The target is a DUF1311 domain-containing protein from Gammaproteobacteria.

Target sequence: MTAFGKTVNDNAICNLPSAMCKLEADLLAADKELNKTYQSILQKNASGGFDDSYVSKGEIRKTLIQSQRAWLLFWDENCKAYYTLNSGGAQRNEAKMECQIDMLQERIQYLKKVYL

Starting nanobody, numbered sequentially along the chain: DVQLVESGGGLVQAGGSLRLSCAASGFTVSDASMYWGRQAPGKGREWVSGIFAFGFRTAYASSVKGRFTISRDNAKNTLYLQMNNLKPEDTALYYCAKPLRLIIPADVDENLVFWGQGTQVTVSS

Here is the predicted structure of the unmutated complex.
């Protein structure tokens, strides 16, 4: 049994307003796709896909991990800052989730462009 | 500035109980997914139990299900692992972890995680 196999998101009725349920689903999907992309790059490196590079497999792995960690920390804080900017708006929670989704999608595209 | 400090480990006879604590700072425990892992001598890290940010859902590795209980105290910003009916095979360094993602990864070797230093649990036969 996986930690996330039969979770609320897989089989549960969403109790949020309809637009929020869609955003939650999109957010979870984007998170999954980013991690899949990131793991695919680690796999490509391990299997020799960057062996034409002047740098070692170890250095490529290290810099990718470091950049992804830094990016995730930035992602979390950036969308908190955006949430604060929208503190008086009727769609504050939606704005934060849209920030989170948009940034995840942009990071996916960047990683695919650079590494894949 | 995320810090995770485990305590409550020790030496206990088989069949005994321990409660591990993980004091967290730099984030709010109630808003985070967190988990306990362990590493026995000469073995890789093993996922033990997790608690999800999206609700009060918990999950357990089959080897500990029914014996261990994960919980948190939001007022103390602390994660707990209640370990009952301990067995010698439960001997390990126990650590708490906070993933940087929203979802707890199934891969315990994930590099996108904040780790505590661990607390030793030793179960004598």
């Amino acid at each position: 049994m996986t930690a996330f196999g039969k979770t609320v998101n897989d089989n549960a009725i969403c109790n949020l307003p309809s637009a929020m349920c869609k955003l939650e689903a999109d957010l979870l999907a984007a998170d999954k796709e980013l991690n899949k992309t990131y793991q695919s790059i680690l796999q490509k490196n391990a299997s020799g896909g960057f062996d034409d590079s002047y740098v070692s497999k170890g250095e490529i792995r290290k810099t990718l991990i470091q950049s992804q960690r830094a990016w995730l920390l930035f992602w979390d804080e950036n969308c908190k800052a955006y949430y604060t900017l929208n503190s008086g708006g009727a769609q504050r929670n939606e704005a934060k989730m849209e920030c989170q989704i948009d940034m995840l999608q942009e990071r996916i595209q960047y990683l695919k462009k650079v590494y894949l | 500035d995320v810090q995770l400090v485990e305590s409550g480990g020790g030496l206990v006879q088989a069949g005994g109980s321990l409660r591990l604590s993980c004091a967290a700072s730099g984030f709010t425990v109630s808003d985070a997914s967190m988990y306990w892992g362990r590493q026995a001598p000469g073995k890789g890290r093993e996922w033990v139990s997790g608690i999800f940010a999206f609700g009060f859902r918990t999950a357990y590795a089959s080897s500990v299900k029914g014996r261990f209980t994960i919980s948190r105290d939001n007022a103390k910003n602390t994660l707990y692992l209640q370990m009952n009916n301990l067995k010698p095979e439960d001997t390990a360094l126990y650590y708490c972890a906070k993933p940087l993602r929203l979802i707890i990864p199934a891969d315990v070797d994930e590099n996108l995680v904040f780790w505590g230093q661990g607390t030793q649990v030793t179960v004598s036969s």

Every structure and binding outcome described here is a computed prediction, not a measurement.

The first mutant combines L100S and V113I in the binder's CDR3, and its predicted binding is much weaker than that of the starting design. In the parent sequence, L100 lies against target R69, L72 and L73, while V113 makes a backbone hydrogen bond to R69. The mutant has no reliable pose. Serine plausibly leaves the target's leucines without a nonpolar partner, although the two mutations cannot be separated.

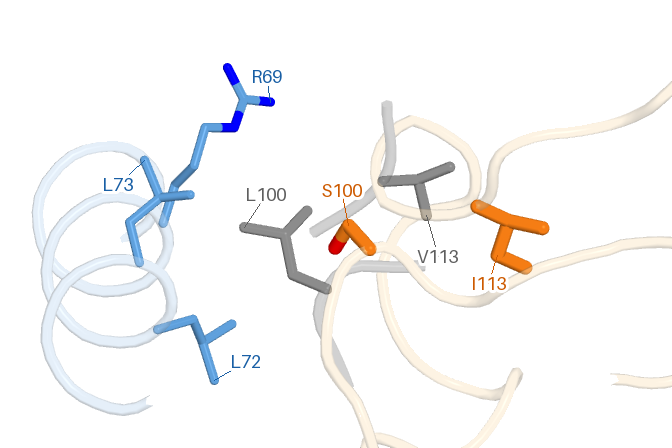
L100S and V113I near target R69, L72 and L73, with old side chains in gray, new ones in orange and target residues in blue. In every panel, a dashed line is a polar contact in that particular model; the text counts only contacts that most of the models share.

Pairing L100D with L102I, also in CDR3, is strongly disfavored by the calculation. Binder L102 normally rests on target L27 and W75, so both mutations alter hydrophobic contacts. The new complex cannot be placed with confidence. Burying a charged aspartate beside target L72 and L73 would probably be costly, and isoleucine's different branching may add to the penalty.

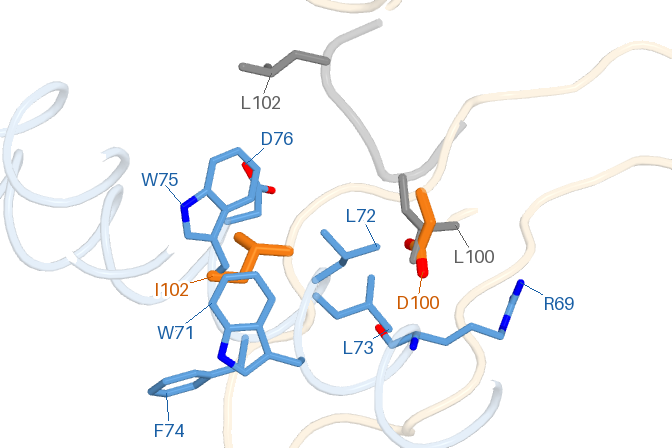
L102I and L100D laid onto the parent's pose, near target R69, L72, L73 and W75.

A mutant with R57V in CDR2 and I103Y in CDR3 scores below the parent sequence. Before the change, binder R57 only grazes target T7, and I103 sits against target L28 and D31. Tyrosine might be too bulky for that site, but with no dependable model of the new contacts, neither mutation can be singled out.

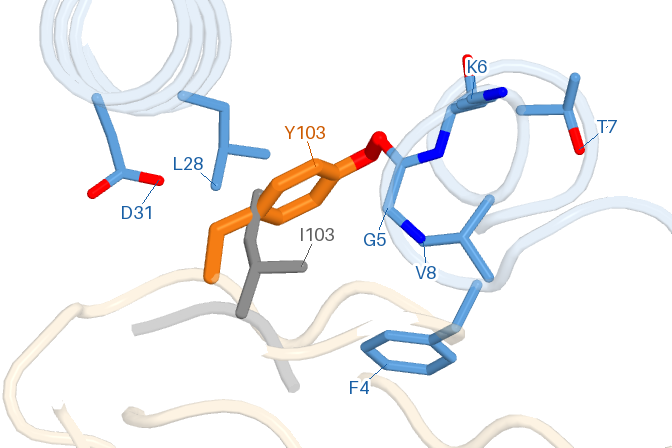
I103Y with surrounding target residues, including F4, T7, L28 and D31.

R57V alone is also predicted to destabilize the complex, so the previous loss need not come from the tyrosine. Again the pose is uncertain. Valine removes a long, positively charged side chain, but the arginine's marginal contact with target T7 does not explain the result. The starting design remains the parent sequence.

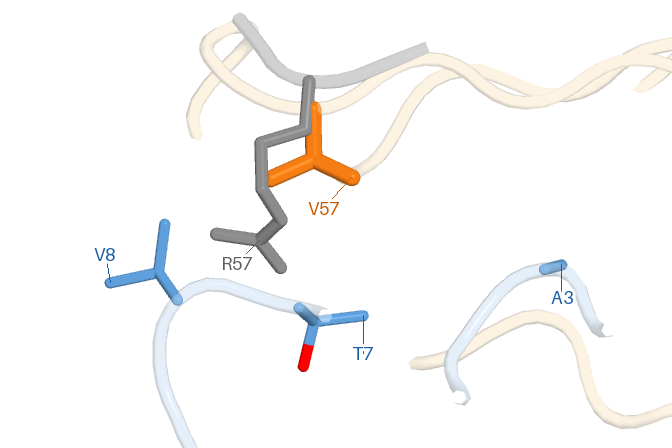
R57V laid onto the parent's pose, beside target A3, T7 and V8.

With I103Q and V113A, both in CDR3, predicted binding is stronger. Glutamine keeps the isoleucine's contacts with target L28 and D31 and adds a hydrogen bond to the L28 backbone. Alanine preserves the backbone hydrogen bond to target R69. The binder shifts, and its R101 loses a hydrogen bond to target N35. A side chain that both packs and donates hydrogen bonds seems suited to this partly polar stretch of helix, though V113A may share the credit. Both mutations enter the parent sequence.

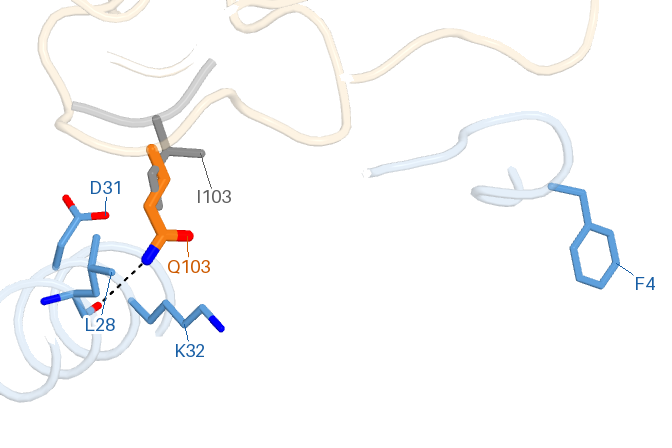
I103Q beside target F4, L28, D31 and K32.

The CDR3 pair L102N and D109L scores far below this new parent sequence. Binder L102 had covered target L27 and W75, whereas D109 had only brushed target Y38 and Q39. No trustworthy pose emerges for the mutant. Placing a polar amide against a leucine and a tryptophan is a likely cost, but the effect of D109L remains unresolved.

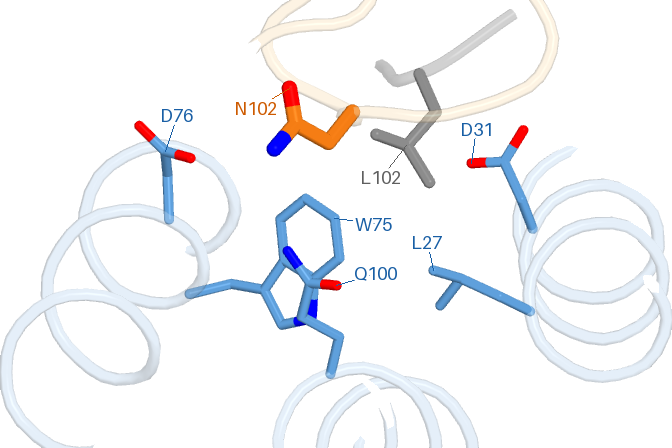
L102N among target L27, D31, W75, D76 and Q100.

F54L in CDR2 together with R101K in CDR3 is predicted to destabilize the complex greatly. Leucine settles against target E24, L27 and L28, where phenylalanine had barely reached E24 and L27. Lysine stays in contact with target N35 but loses the arginine's packing and salt bridge with target D31. In the shifted pose, binder L102 gains a backbone hydrogen bond to that aspartate. These mixed changes do not explain so large a drop or show which mutation causes it.

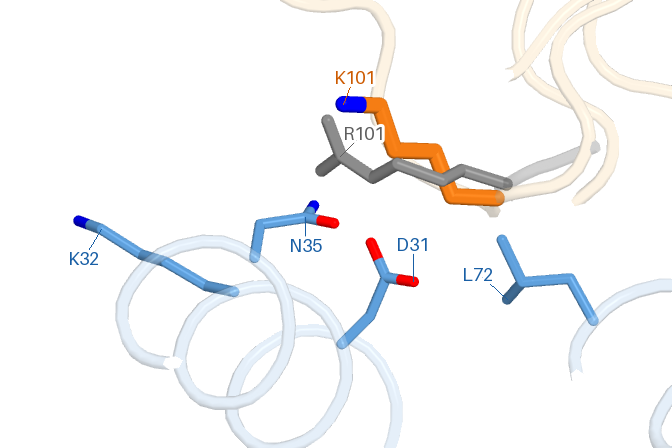
R101K near target D31, K32, N35 and L72.

The calculation favors the mutant carrying F52Y in CDR2 and P105G in CDR3. Binder F52 had leaned on target L28, while the tyrosine has no persistent target contact. Proline had none either, and glycine only skims target F4. The pose moves, but the direct contacts offer no explanation for the gain. Replacing a rigid proline may let CDR3 settle more comfortably, although this pair does not isolate that effect. Both mutations are carried forward.

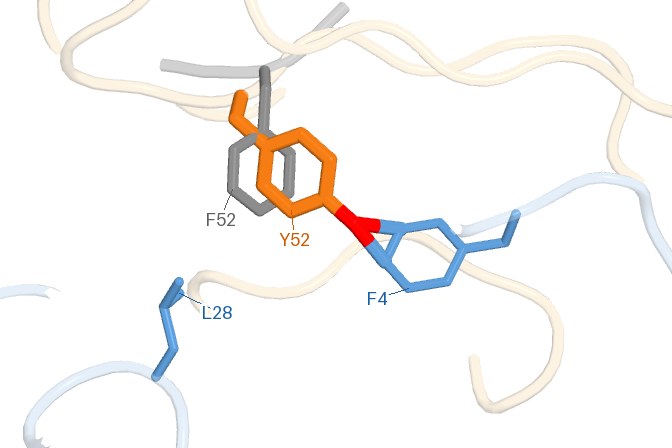
F52Y with target F4 and L28.

Predicted binding becomes much weaker with L100D and A113L in CDR3. In the parent sequence, L100 still covers target R69, L72 and L73, and A113 makes the backbone hydrogen bond to R69. The mutant yields no convincing bound arrangement. Serine or aspartate at 100 has now accompanied large losses alongside different partner mutations, which suggests a need for a hydrophobic residue there without proving it.

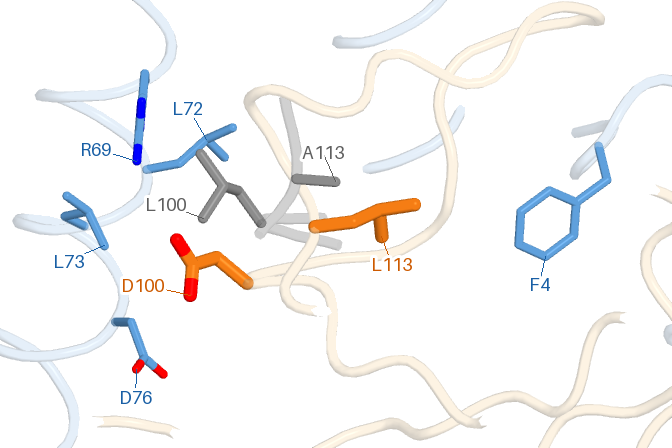
L100D and A113L near target F4, R69, L72, L73 and D76.

The single CDR3 mutation R101G is predicted to stabilize the complex and joins the parent sequence. Arginine had packed against target D31 and N35 and formed a salt bridge with D31; glycine makes only glancing contact with target D31, L72 and W75. As the pose shifts, binder L102 gains packing on target D31, and binder D109 trades a hydrogen bond to target Q39 for a hydrogen bond and packing with Y38. Binder A113 loses its backbone bond to target R69. The room or flexibility that glycine gives the loop appears to be worth more than the salt bridge.

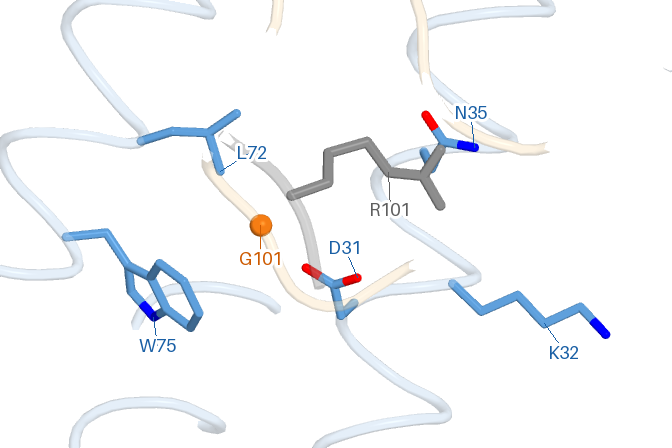
R101G beside target D31, K32, N35, L72 and W75.

Combining D31N in the binder's CDR1 with Q103V in CDR3 weakens predicted binding. Binder position 31 has no lasting contact before or after. Valine at 103 retains packing on target D31 and K32 and the backbone hydrogen bond to target D31, but it cannot make glutamine's side-chain hydrogen bonds to that aspartate and the L28 backbone. Their loss is the likelier cause, though the pose also moves and D31N may contribute.

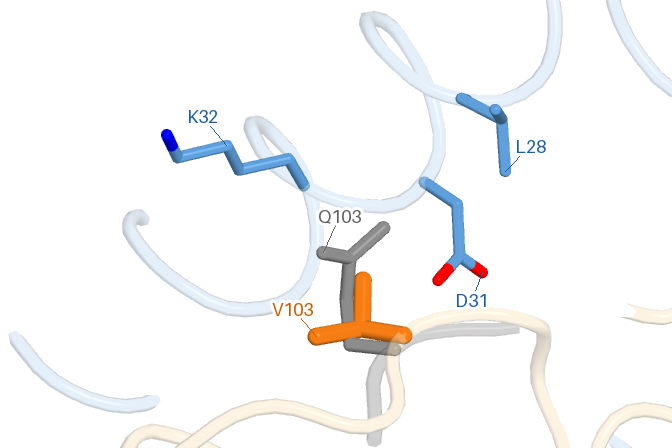
Q103V against target L28, D31 and K32.

Binder D31S alone scores about level with the parent sequence. Neither aspartate nor serine engages the target steadily from this CDR1 position. The pose shifts and binder R57 gains packing and a salt bridge with target D10, showing that an added ion pair need not bring a net predicted benefit. The mutation is not kept.

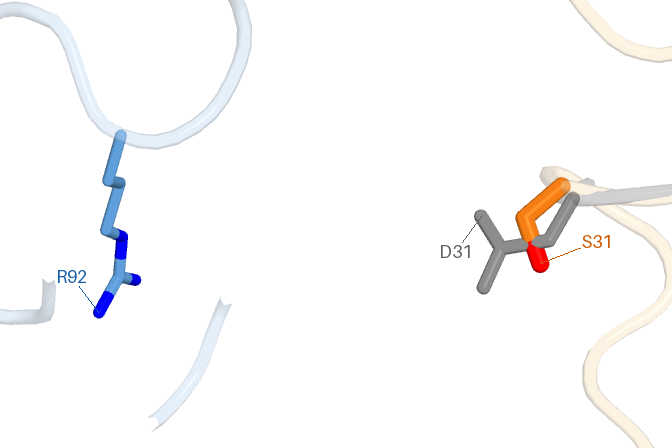
Binder D31S shown with target R92.

D109N in CDR3 is disfavored by the calculation. Asparagine still lies against target Y38 but loses the aspartate's hydrogen bond to it. Binder A113 regains its backbone bond to target R69, which evidently does not compensate. Since the two side chains are similar in size, the likely difference is chemical: a carboxylate accepts a hydrogen bond from a tyrosine hydroxyl more strongly than an amide does.

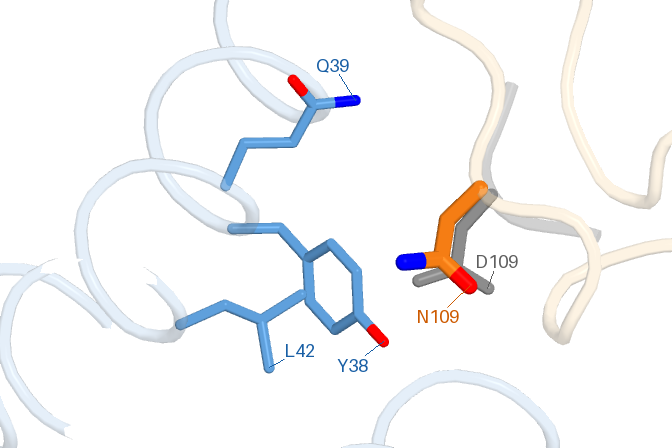
D109N near target Y38, Q39 and L42.

Shortening the CDR3 glutamine with Q103A gives weaker predicted binding. Only the backbone hydrogen bond to target D31 survives; the side-chain bonds to target L28 and D31 disappear, along with packing on D31 and K32. Binder D109 also loses its hydrogen bond to target Y38. This single mutation isolates the value of the glutamine side chain and suggests that it helps position the rest of the loop.

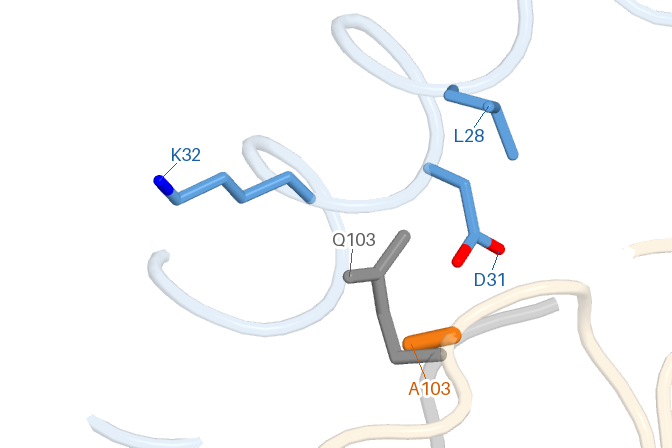
Q103A beside target L28, D31 and K32.

The mutant with A59Y in CDR2 and N111Y in CDR3 scores below the parent sequence. Binder A59 lightly touches target T7 and N9, whereas tyrosine there finds no steady partner. At 111, tyrosine reproduces the asparagine's packing on target I65 and backbone hydrogen bond to R69. The larger rings gain no new partners, but the contacts do not clearly account for the decline.

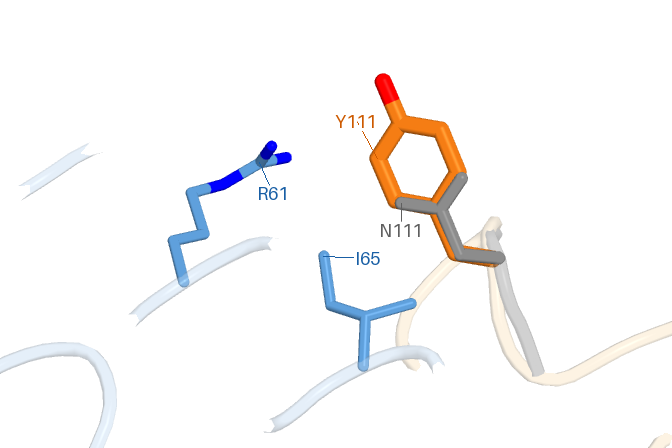
N111Y near target R61 and I65.

F56Y in CDR2 with L102F in CDR3 leaves predicted binding essentially unchanged. Phenylalanine at 102 keeps the leucine's contacts with target L27, L28, D31 and W75, including the backbone hydrogen bond to D31. Position 56 moves from grazing target N15 to resting on A12. In the altered pose, binder R57 leaves target A12 and binder Q103 reaches target N35. The site around 102 seems able to accept an aromatic ring, at least in this pairing. The parent sequence is retained.

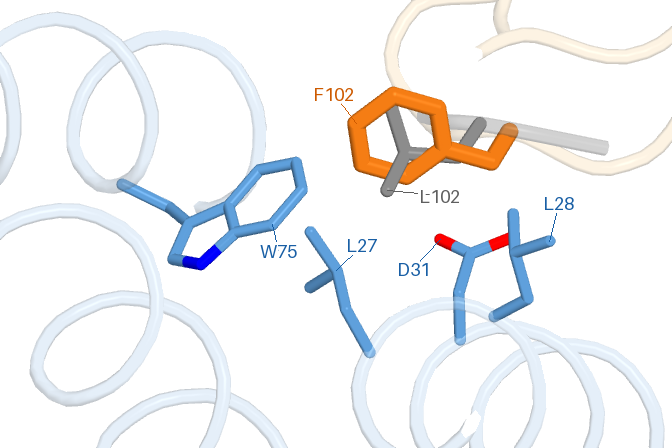
L102F against target L27, L28, D31 and W75.

A59L in CDR2 plus L102I in CDR3 is predicted to destabilize the complex. Leucine at 59 loses the alanine's faint contacts with target T7 and N9. Isoleucine at 102 holds on to target L27, D31 and W75 and keeps the backbone hydrogen bond, but no longer packs against L28. The pose shifts, and binder R57 loses contact with target A12. Branching close to the backbone may fit poorly at 102, though extra bulk at 59 could also be responsible.

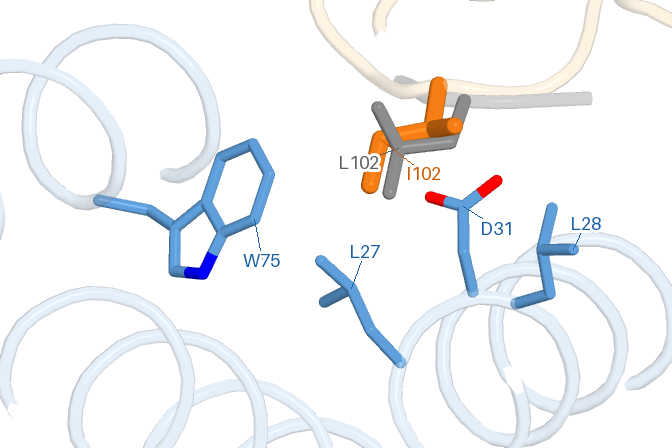
L102I among target L27, L28, D31 and W75.

The best design overall carries F52Y, R101G, I103Q, P105G and V113A. It scores far above the starting design, and its interface is modelled with confidence.

Final sequence: DVQLVESGGGLVQAGGSLRLSCAASGFTVSDASMYWGRQAPGKGREWVSGIYAFGFRTAYASSVKGRFTISRDNAKNTLYLQMNNLKPEDTALYYCAKPLGLQIGADVDENLAFWGQGTQVTVSS

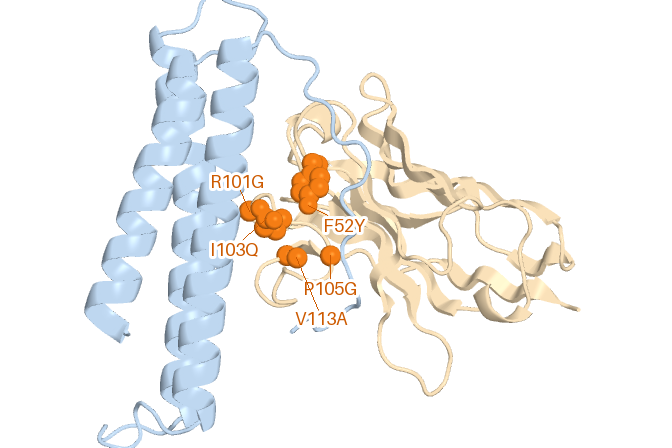
The whole final complex, with the target in pale blue, the binder in pale orange and side chains that differ from the start as orange spheres.

For this target, the predictions favor a CDR3 that lays hydrophobic side chains along the helices. Binder L100 covers target R69, L72 and L73; binder L102 covers target L27, L28 and W75; and binder L112 and F114, neither of which is varied, extend the contact across target Y38, Q68, R69, L72 and L73. Polar residues complement this surface. Glutamine is favored at 103, where it bonds to target D31 and the L28 backbone, and aspartate at 109, where it bonds to target Y38. Binder N111 adds a backbone bond to target R69. Glycine is favored at 101, while Y52, G105 and A113 are supported only as members of pairs. Outside CDR3, binder W47, F54 and R57 supply further packing, and binder K65 forms a salt bridge with target D10.

The predictions argue against alanine or valine at 103, asparagine at 109 and valine at 57. On the less direct evidence of paired mutations, they also disfavor polar or charged residues at 100 and 102, isoleucine at 102 and bulky residues at 59. Overall, they favor preserving the fit and hydrogen bonds of CDR3 over adding side-chain bulk or salt bridges.